A glutamate jutting from a helix, ringed by antibody side chains, marks this site on the target, bacterial 2-C-methyl-D-erythritol 2,4-cyclodiphosphate synthase. All structures and binding effects here are inferred by computation, not observed.

Target sequence: MRVGLGYDIHRLVTGRKLVLGGVEIPFEKGLDGHSDADVLVHAVCDAVLGAAGMDDIGAHFPETDDRFRDIRSLLLLEEVRNMISGKGFAVINIDATVIAQAPRLGSYREAMEKNIAGALSITSSLVNVKFTTNEKLGPVGTGEGIAAMGIAMVESV

Starting antibody Fv: VH: EVQLLESGGGLVQPGGSLRLSCAASGFDLSEFHLAWVRQAPGKGLEWVSRILRYTGSIHYADSVKGRFTISRDNSKNTLYLQMNSLRAEDTAVYYCAGNLYYYVRVGGKIKEKLSEHWGQGTLVTVSS VL: DIQMTQSPSSLSASVGDRVTITCRASQSIYNRLAWYQQKPGKAPKLLIYKASSLQTGVPSRFSGSGSGTEFSLTISGLQPDDFATYYCQQRSVFAWTFGQGTKVEIK

This is the structural model for those sequences.
Amino acid sequence: MRVGLGYDIHRLVTGRKLVLGGVEIPFEKGLDGHSDADVLVHAVCDAVLGAAGMDDIGAHFPETDDRFRDIRSLLLLEEVRNMISGKGFAVINIDATVIAQAPRLGSYREAMEKNIAGALSITSSLVNVKFTTNEKLGPVGTGEGIAAMGIAMVESV
Amino acid sequence: EVQLLESGGGLVQPGGSLRLSCAASGFDLSEFHLAWVRQAPGKGLEWVSRILRYTGSIHYADSVKGRFTISRDNSKNTLYLQMNSLRAEDTAVYYCAGNLYYYVRVGGKIKEKLSEHWGQGTLVTVSS
Amino acid sequence: DIQMTQSPSSLSASVGDRVTITCRASQSIYNRLAWYQQKPGKAPKLLIYKASSLQTGVPSRFSGSGSGTEFSLTISGLQPDDFATYYCQQRSVFAWTFGQGTKVEIK
């Protein structure tokens, strides 16, 4: 059994769609990035890669590669599953937290968990997505960005 | 039993359109990655398009991009391929296929296995 | 898209022979390679997935090996039922491209 940790943060900007856990969320701003900037999925990617000892998402999917422009980050998560499968690992479970002052995200939790589980080929009961504010503190608390953390457990196959 | 059944093939003139259907039975279509694969007479297999289960993300082969549209209707458990601006080189048997990787435990070890199903194919002939 | 180069394009063999077909990917596909058997007028039949995993119901004389960019399908002790065309396929998150095929014929 091996454990990995992921963390990601993206700036909220006007003119972008807000995508978290593969769910498009109605909001006045979205996250800035080369992909769909799905900060939750990126944190999960890093957690899974970390558990397998395979660096992080940036090492495998550089921002400079035009193939990944506006790509859905759940595609990247499926590719991460393919990578760790090739190295002899399977994902056991995911625990994640999204840190956002706004919008409220709780009603999207089940859809996010289903999407992440689907990309990883595990049942949705093995994915837990939680939400918290940053208590109006710092860049996340003042609405400048959204952050996410993820923990992944993997097992040798 | 999981089964896939293609329909909608036939003879069509160059420049015409045709819509293929692939009806799934014995499983929820939304749980599988889905693809169209074609084979021209006497030629090899050519991947045409795929749609992913969890995102609905779509990708096309360069040879059909801009002319073909893959879609699914989960309420009818059916995959579609809309083919527009057809050319003679689109003449082929068209197969639909579905695949799902899943985990099982065998003797305390986790294994990744594949469930994969193919239809019987439907012939599309593009000729004037 | 990732190009798959399969060789040879055809071969002639006798019952009992050992044959090997190779497949090269234009970039690493890790272990996401499948092997198919196809007979005239039939849909392709999956033999091997994840480069080396034998699909349920496929005889053990079929085996796959390789990772990264180089892969092989081996048939040990060729049977009359094995005269067919064989394809490799890669499955990236983008395209699911096939090799050109290898026809295995009776000598």
């Amino acid at each position: 059994m091996r454990v990995g940790l992921g963390y990601d943060i993206h700036r909220l900007v006007t003119g972008r769609k807000l995508v978290l856990g593969g769910v498009e969320i109605p909001f006045e701003k979205g996250l800035d990035g080369h992909s769909d900037a799905d900060v939750l999925v990126h944190a999960v990617c890093d957690a899974v890669l970390g558990a397998a000892g395979m660096d992080d998402i940036g090492a495998h999917f550089p921002e400079t590669d035009d193939r990944f422009r506006d790509i859905r980050s759940l595609l990247l998560l499926e590719e991460v599953r393919n990578m760790i499968s090739g190295k002899g690992f399977a994902v056991i479970n995911i625990d994640a937290t999204v840190i956002a002052q706004a919008p409220r995200l709780g009603s999207y939790r089940e859809a996010m968990e289903k999407n992440i589980a689907g990309a990883l080929s595990i049942t949705s009961s093995l994915v837990n997505v939680k939400f918290t504010t940053n208590e109006k503190l710092g860049p996340v608390g003042t609405g400048e960005g959204i952050a996410a953390m993820g923990i992944a457990m993997v097992e040798s196959v | 039993e999981v089964q896939l059944l293609e329909s909608g093939g036939g003879l069509v003139q160059p420049g015409g359109s045709l819509r293929l259907s692939c009806a799934a039975s014995g499983f929820d279509l939304s749980e599988f990655h889905l693809a169209w694969v074609r084979q021209a007479p006497g030629k090899g297999l050519e991947w045409v398009s795929r749609i992913l289960r969890y995102t609905g993300s779509i990708h096309y082969a360069d040879s059909v991009k801009g002319r073909f549209t893959i879609s699914r209707d989960n309420s009818k458990n059916t995959l579609y391929l809309q083919m527009n601006s057809l050319r003679a080189e689109d003449t082929a048997v068209y197969y639909c296929a579905g695949n799902l990787y899943y985990y099982v435990r065998v003797g305390g070890k986790i294994k990744e296995k594949l469930s994969e199903h193919w239809g019987q194919g439907t012939l599309v002939t593009v000729s004037s | 898209d990732i190009q798959m180069t399969q060789s040879p394009s055809s071969l002639s063999a006798s019952v009992g022979d050992r044959v090997t077909i190779t497949c090269r990917a234009s970039q690493s596909i890790y272990n996401r390679l499948a092997w198919y058997q196809q007979k005239p007028g039939k849909a392709p039949k999956l033999l091997i997935y994840k480069a080396s995993s034998l699909q349920t119901g496929v005889p053990s004389r079929f085996s796959g090996s390789g990772s990264g960019t180089e892969f092989s399908l081996t048939i040990s002790g060729l049977q009359p039922d094995d005269f067919a065309t064989y394809y490799c396929q890669q499955r990236s998150v983008f395209a699911w491209t096939f090799g050109q095929g290898t026809k295995v014929e009776i000598k």

Binder residues are marked HC (heavy chain) or LC (light chain), numbered sequentially along each chain. That glutamate is the target's E78. Each candidate is compared with the parent, the best design so far.

What do HC Y54D and HC S57A do? HC Y54 hydrogen-bonds to target E78 and lies against L74, G118 and A119, while HC S57 touches L75.

Result: The candidate is predicted to bind worse and cannot be placed reliably. Aspartate removes a broad ring and may put negative charge beside E78, though either substitution could be responsible.

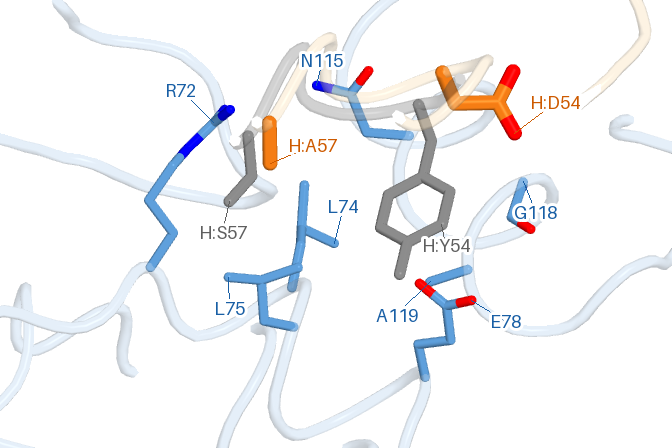
HC Y54D and HC S57A near target L74, L75 and E78, with old side chains gray, new ones orange and target residues blue. Throughout, dashed lines are the polar contacts of just the one model drawn; the discussion ignores those that don't recur across predictions.

How about HC S57F with LC Y30T? The serine touches target L75, and the tyrosine rests on M83.

Result: It ranks level with the parent, which stays. In a shifted pose, HC F57 meets target S121, HC R50 reaches V157 and LC T30 only grazes G86. Gains and losses may cancel.

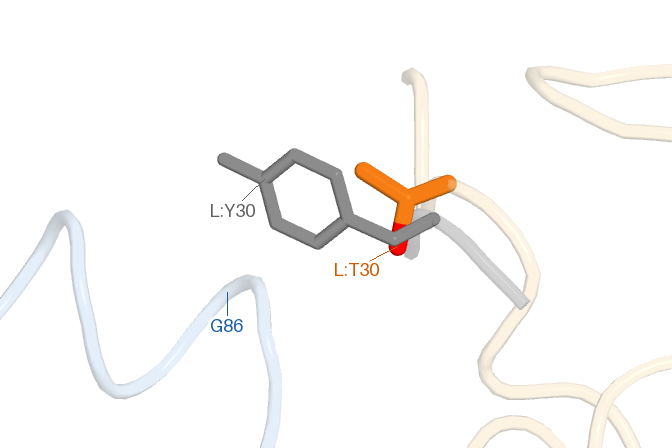
LC Y30T beside target G86, with the old binder laid onto the new pose.

What follows from HC I110L and LC F94G? HC I110 covers target A90, E155 and V157, and LC F94 leans on F68 and I71.

Result: The pair scores far below the parent, with no dependable pose. Leucine keeps isoleucine's size and hydrophobicity, so losing the whole phenyl ring seems the likelier cost.

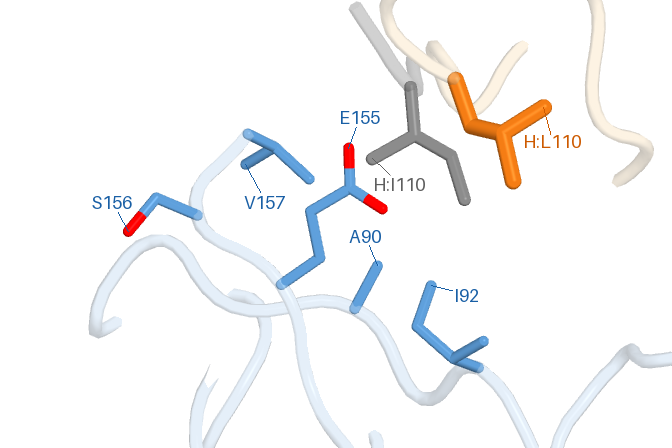
HC I110L near target A90, E155 and V157, laid onto the parent's pose.

What if HC Y103L joins LC Y30F? These tyrosines contact target A90 and S121, and target M83, respectively.

Result: The change is expected to hurt, and the binding position becomes uncertain. Both hydroxyls and one ring are gone, but their contributions cannot be separated.

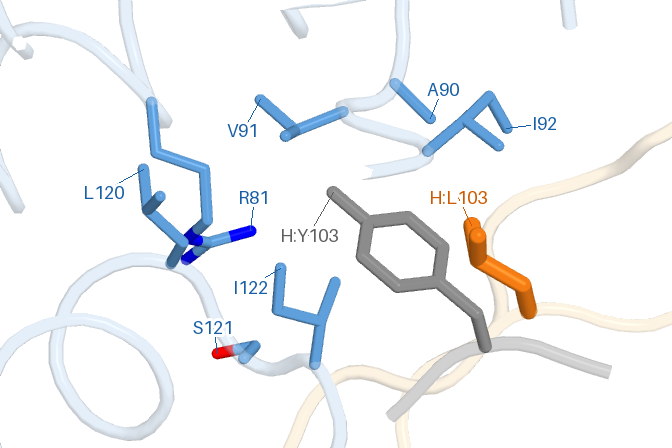
HC Y103L near target A90, V91 and S121.

How do HC Y54H and LC Y30K fare? HC Y54 bridges target E78 and the patch around G118, while LC Y30 lies on M83.

Result: Predicted binding is far worse, and no trustworthy pose emerges. Histidine, like aspartate, may be too short and polar to replace HC Y54, and lysine is a doubtful partner for methionine.

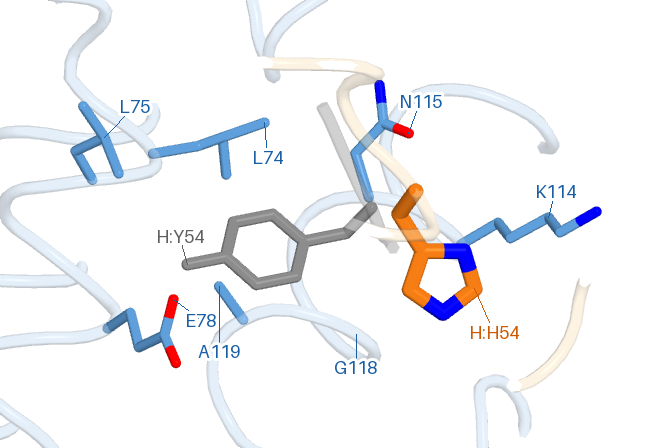
HC Y54H near target L74, E78 and G118, laid onto the parent's pose.

What comes of HC G108S and LC F94R? The glycine just brushes target E155, and the phenylalanine contacts F68 and I71.

Result: The ranking hardly moves, and the parent remains. The pose shifts, leaving HC S108 without a lasting contact and LC R94 near the like-charged target R81. These contacts do not explain the tolerance.

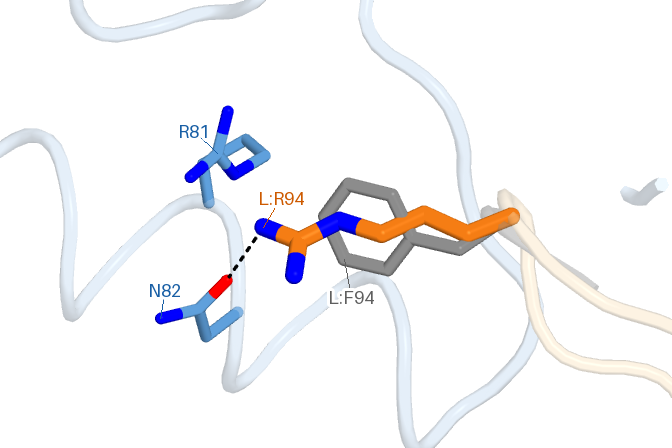
LC F94R near target R81 and N82, with the old binder laid onto the new pose.

Where do HC H33N and LC N31L lead? HC H33 hydrogen-bonds to target E78, and LC N31 sits against G86.

Result: This candidate ranks far lower, its placement unresolved. Asparagine may fall short of E78, or leucine may fit badly against the exposed backbone at G86.

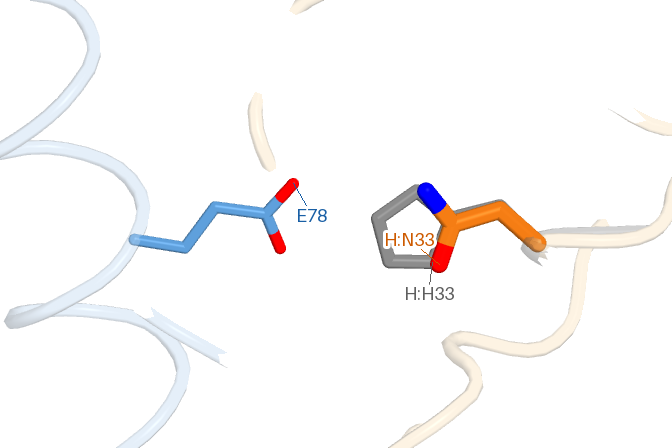
HC H33N and target E78, laid onto the parent's pose.

And HC H33T with HC S57Q? The histidine bonds to target E78, and the serine touches L75.

Result: It scores far below the parent and lacks a reliable pose. A shorter HC 33 may again miss E78 in this arrangement, although the partner substitution clouds that reading.

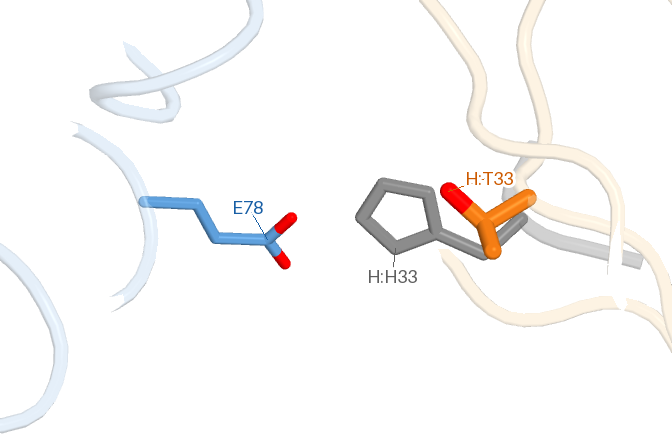
HC H33T and target E78, laid onto the parent's pose.

What happens with HC E112A and LC V93N? HC E112 forms a salt bridge with target R81 and a hydrogen bond with S85. LC V93 nestles against E78 and E79.

Result: The substitutions are expected to hurt badly, and the pose is left in doubt. Alanine can make neither polar interaction, a plausible cause, though the valine's packing may also count.

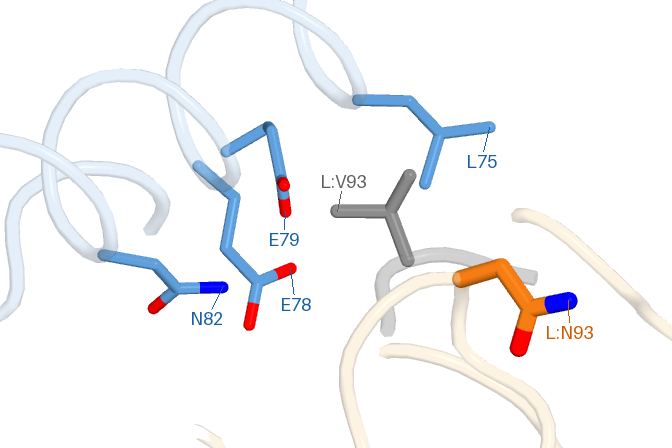
LC V93N near target E78, E79 and N82, laid onto the parent's pose.

What about HC T55S and LC S92F? The threonine rests on target L74, while the serine has no consistent contact.

Result: The candidate is predicted to bind far better and becomes the parent. LC F92 lies against target F61, F68 and E79, and HC S55 makes a backbone hydrogen bond with R72. As the pose shifts, HC Y101 meets target R81, LC Q27 meets R67 and LC Y30 bonds to the H60 backbone. Putting a ring at an idle position probably helps, but neither substitution is tested alone.

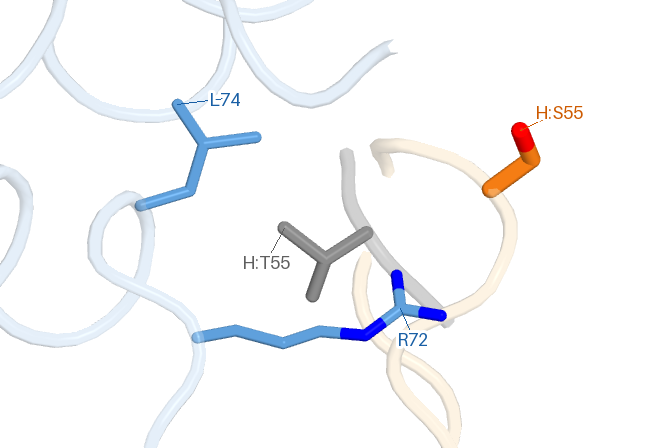
HC T55S near target R72 and L74.

How does this parent take HC H33S and HC R50H? HC H33 bonds to target E78, and HC R50 skims L75.

Result: Predicted binding is about unchanged, so neither is kept. Both positions lose touch with the target, and HC Y54 and Y101 give up contacts. However, the shifted pose brings HC L52 against target E78 and E79 and lets HC R53 bond to S121, perhaps compensating.

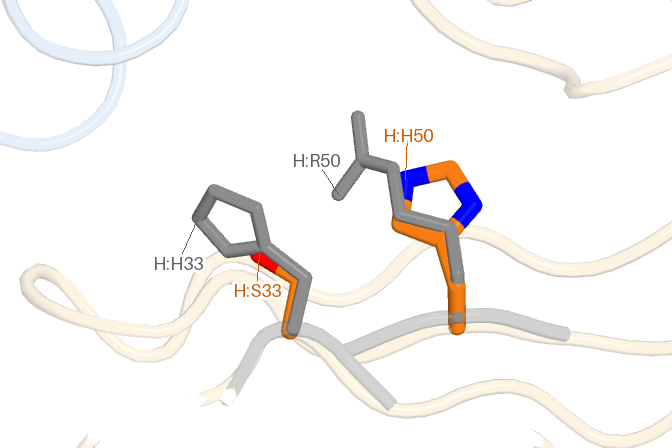
HC H33S and HC R50H, with the old binder laid onto the new pose and no target residue close enough to draw.

What is the effect of HC S55R and HC E112D? HC S55 has its backbone bond with target R72, and HC E112 engages R81 and S85.

Result: The candidate scores on a par with the parent, which is retained. HC D112 keeps both interactions, suggesting that the carboxylate matters more than its reach. HC R55 only brushes target R72 and N115.

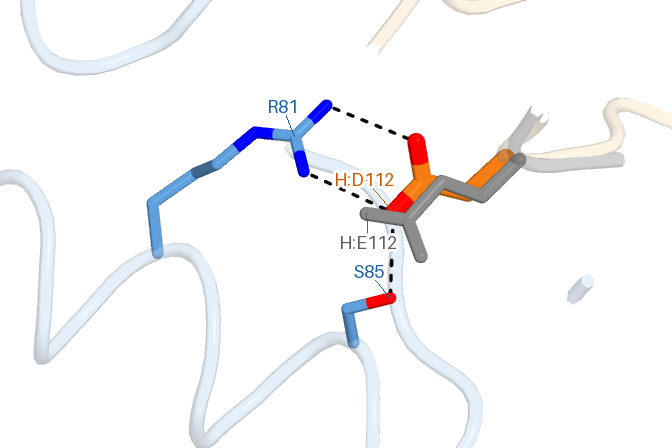
HC E112D with target R81 and S85.

What if HC I110L accompanies LC F92N? HC I110 spans target A90, E155 and V157, and LC F92 meets F61, F68 and E79.

Result: It ranks far lower, without a credible pose. Trading the newly gained ring for a small amide is the more drastic change and the likelier cause.

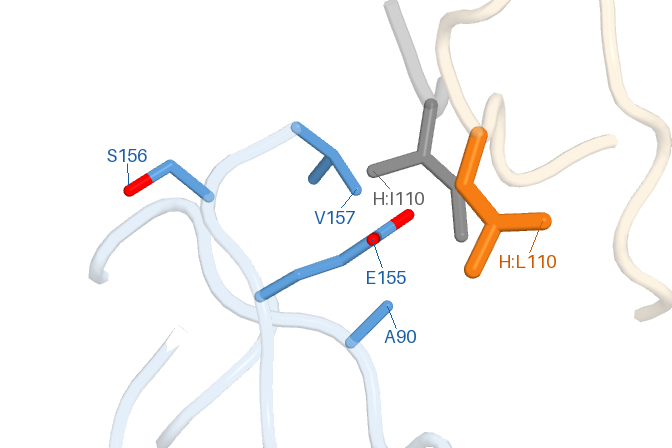
HC I110L near target A90, E155 and V157.

How do HC Y101L and LC R32Y compare? HC Y101 lies along target R81 and makes a backbone bond with S121. LC R32 touches N82 and forms a salt bridge with E79.

Result: The pair is predicted to bind worse. HC L101 keeps the backbone bond but leaves R81, while LC Y32 bonds to target R81 and S85. The shifted pose adds contacts for LC F92 and F94 but breaks hydrogen bonds to target E78 and R72. Losing the ring against R81 may contribute.

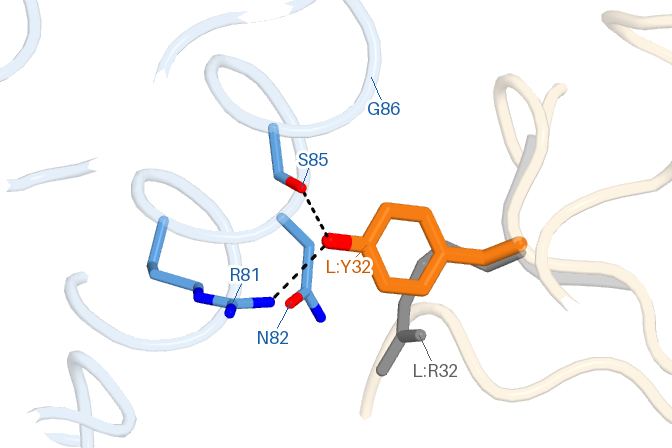
LC R32Y near target R81, N82 and S85, with the old binder laid onto the new pose.

What do HC R50Q and HC Y101R bring? HC R50 grazes target L75, and HC Y101 contacts R81 and S121.

Result: They score below the parent. In a different pose, HC Q50 makes no steady contact, and HC R101 bonds to the backbone of target G88 and V157. Arginine is probably unwelcome beside R81, where tyrosine could lie flat.

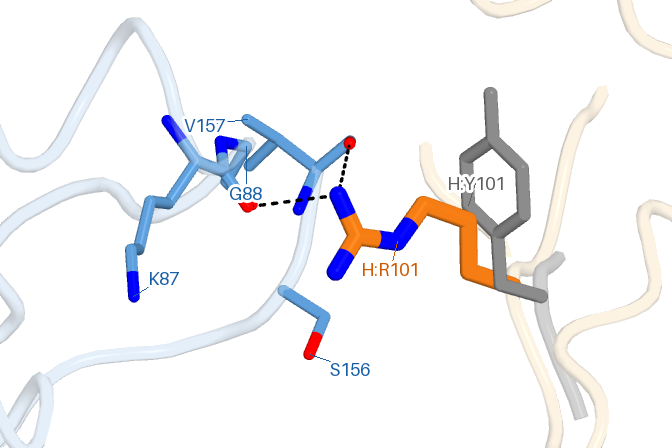
HC Y101R near target G88, S156 and V157, with the old binder laid onto the new pose.

What results from HC I110L with LC R32Q? HC I110 covers target A90, E155 and V157, and LC R32 pairs with E79 and touches N82.

Result: The candidate ranks far higher and becomes the parent. HC L110 holds target E155 and V157, while LC Q32 touches N82 and bonds to S85. The pose shifts so that HC H33 and Y54 release target E78 and HC R50 forms a salt bridge with it. HC H33 now bonds to S121, and HC R53 to the I122 backbone. A neutral amide may suit the surroundings of target R81 better than arginine, though the credit cannot be divided. Leucine's presence here suggests that its earlier partners drove those declines.

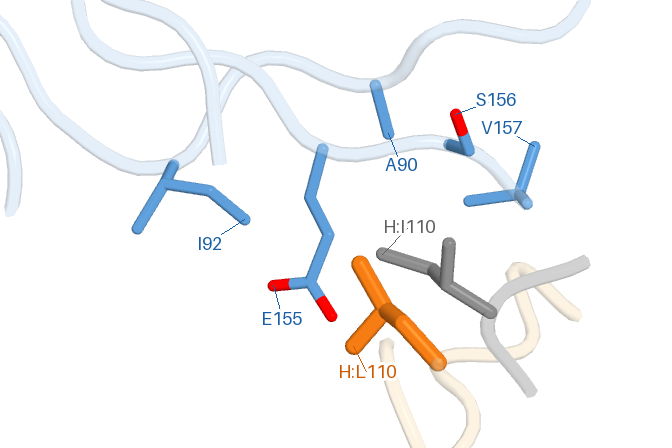
HC I110L near target A90, E155 and V157.

This design is the overall best. It carries HC T55S, HC I110L, LC R32Q and LC S92F, has a confidently modelled interface and is predicted to bind far better than the start.

Final design: VH: EVQLLESGGGLVQPGGSLRLSCAASGFDLSEFHLAWVRQAPGKGLEWVSRILRYSGSIHYADSVKGRFTISRDNSKNTLYLQMNSLRAEDTAVYYCAGNLYYYVRVGGKLKEKLSEHWGQGTLVTVSS VL: DIQMTQSPSSLSASVGDRVTITCRASQSIYNQLAWYQQKPGKAPKLLIYKASSLQTGVPSRFSGSGSGTEFSLTISGLQPDDFATYYCQQRFVFAWTFGQGTKVEIK

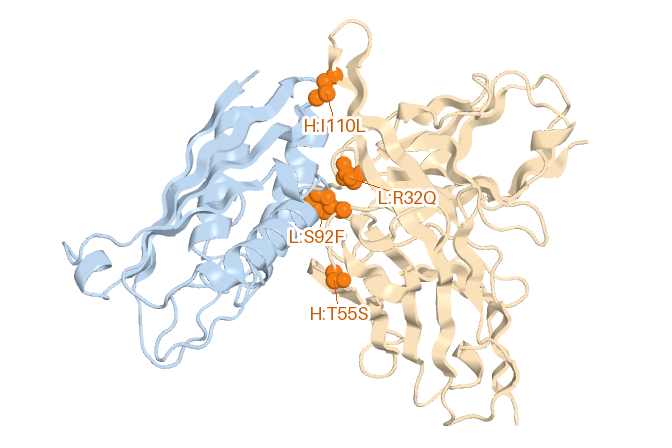
The final complex, with the target pale blue, the binder pale orange and side chains that differ from the start as orange spheres.

What does this target want from a binder? Along its central helix, the predictions favor an acid at HC 112 and a tyrosine at HC 101 for R81, an aromatic ring at LC 92 against E79 and N82, and a neutral amide at LC 32 for S85. Target E78 has a polar partner in each successive parent, finally HC R50. At the flanks, they favor HC Y54 against target K114, A117 and S124, HC Y103 on A90, leucine at HC 110 on V157, and HC R105 paired with E155.

The predictions argue against replacing the rings at HC 54, 101 and 103 or LC 92, stripping LC 94 to glycine, and removing the charge at HC 112. Since substitutions always come in pairs and poses often move, these preferences remain inferences.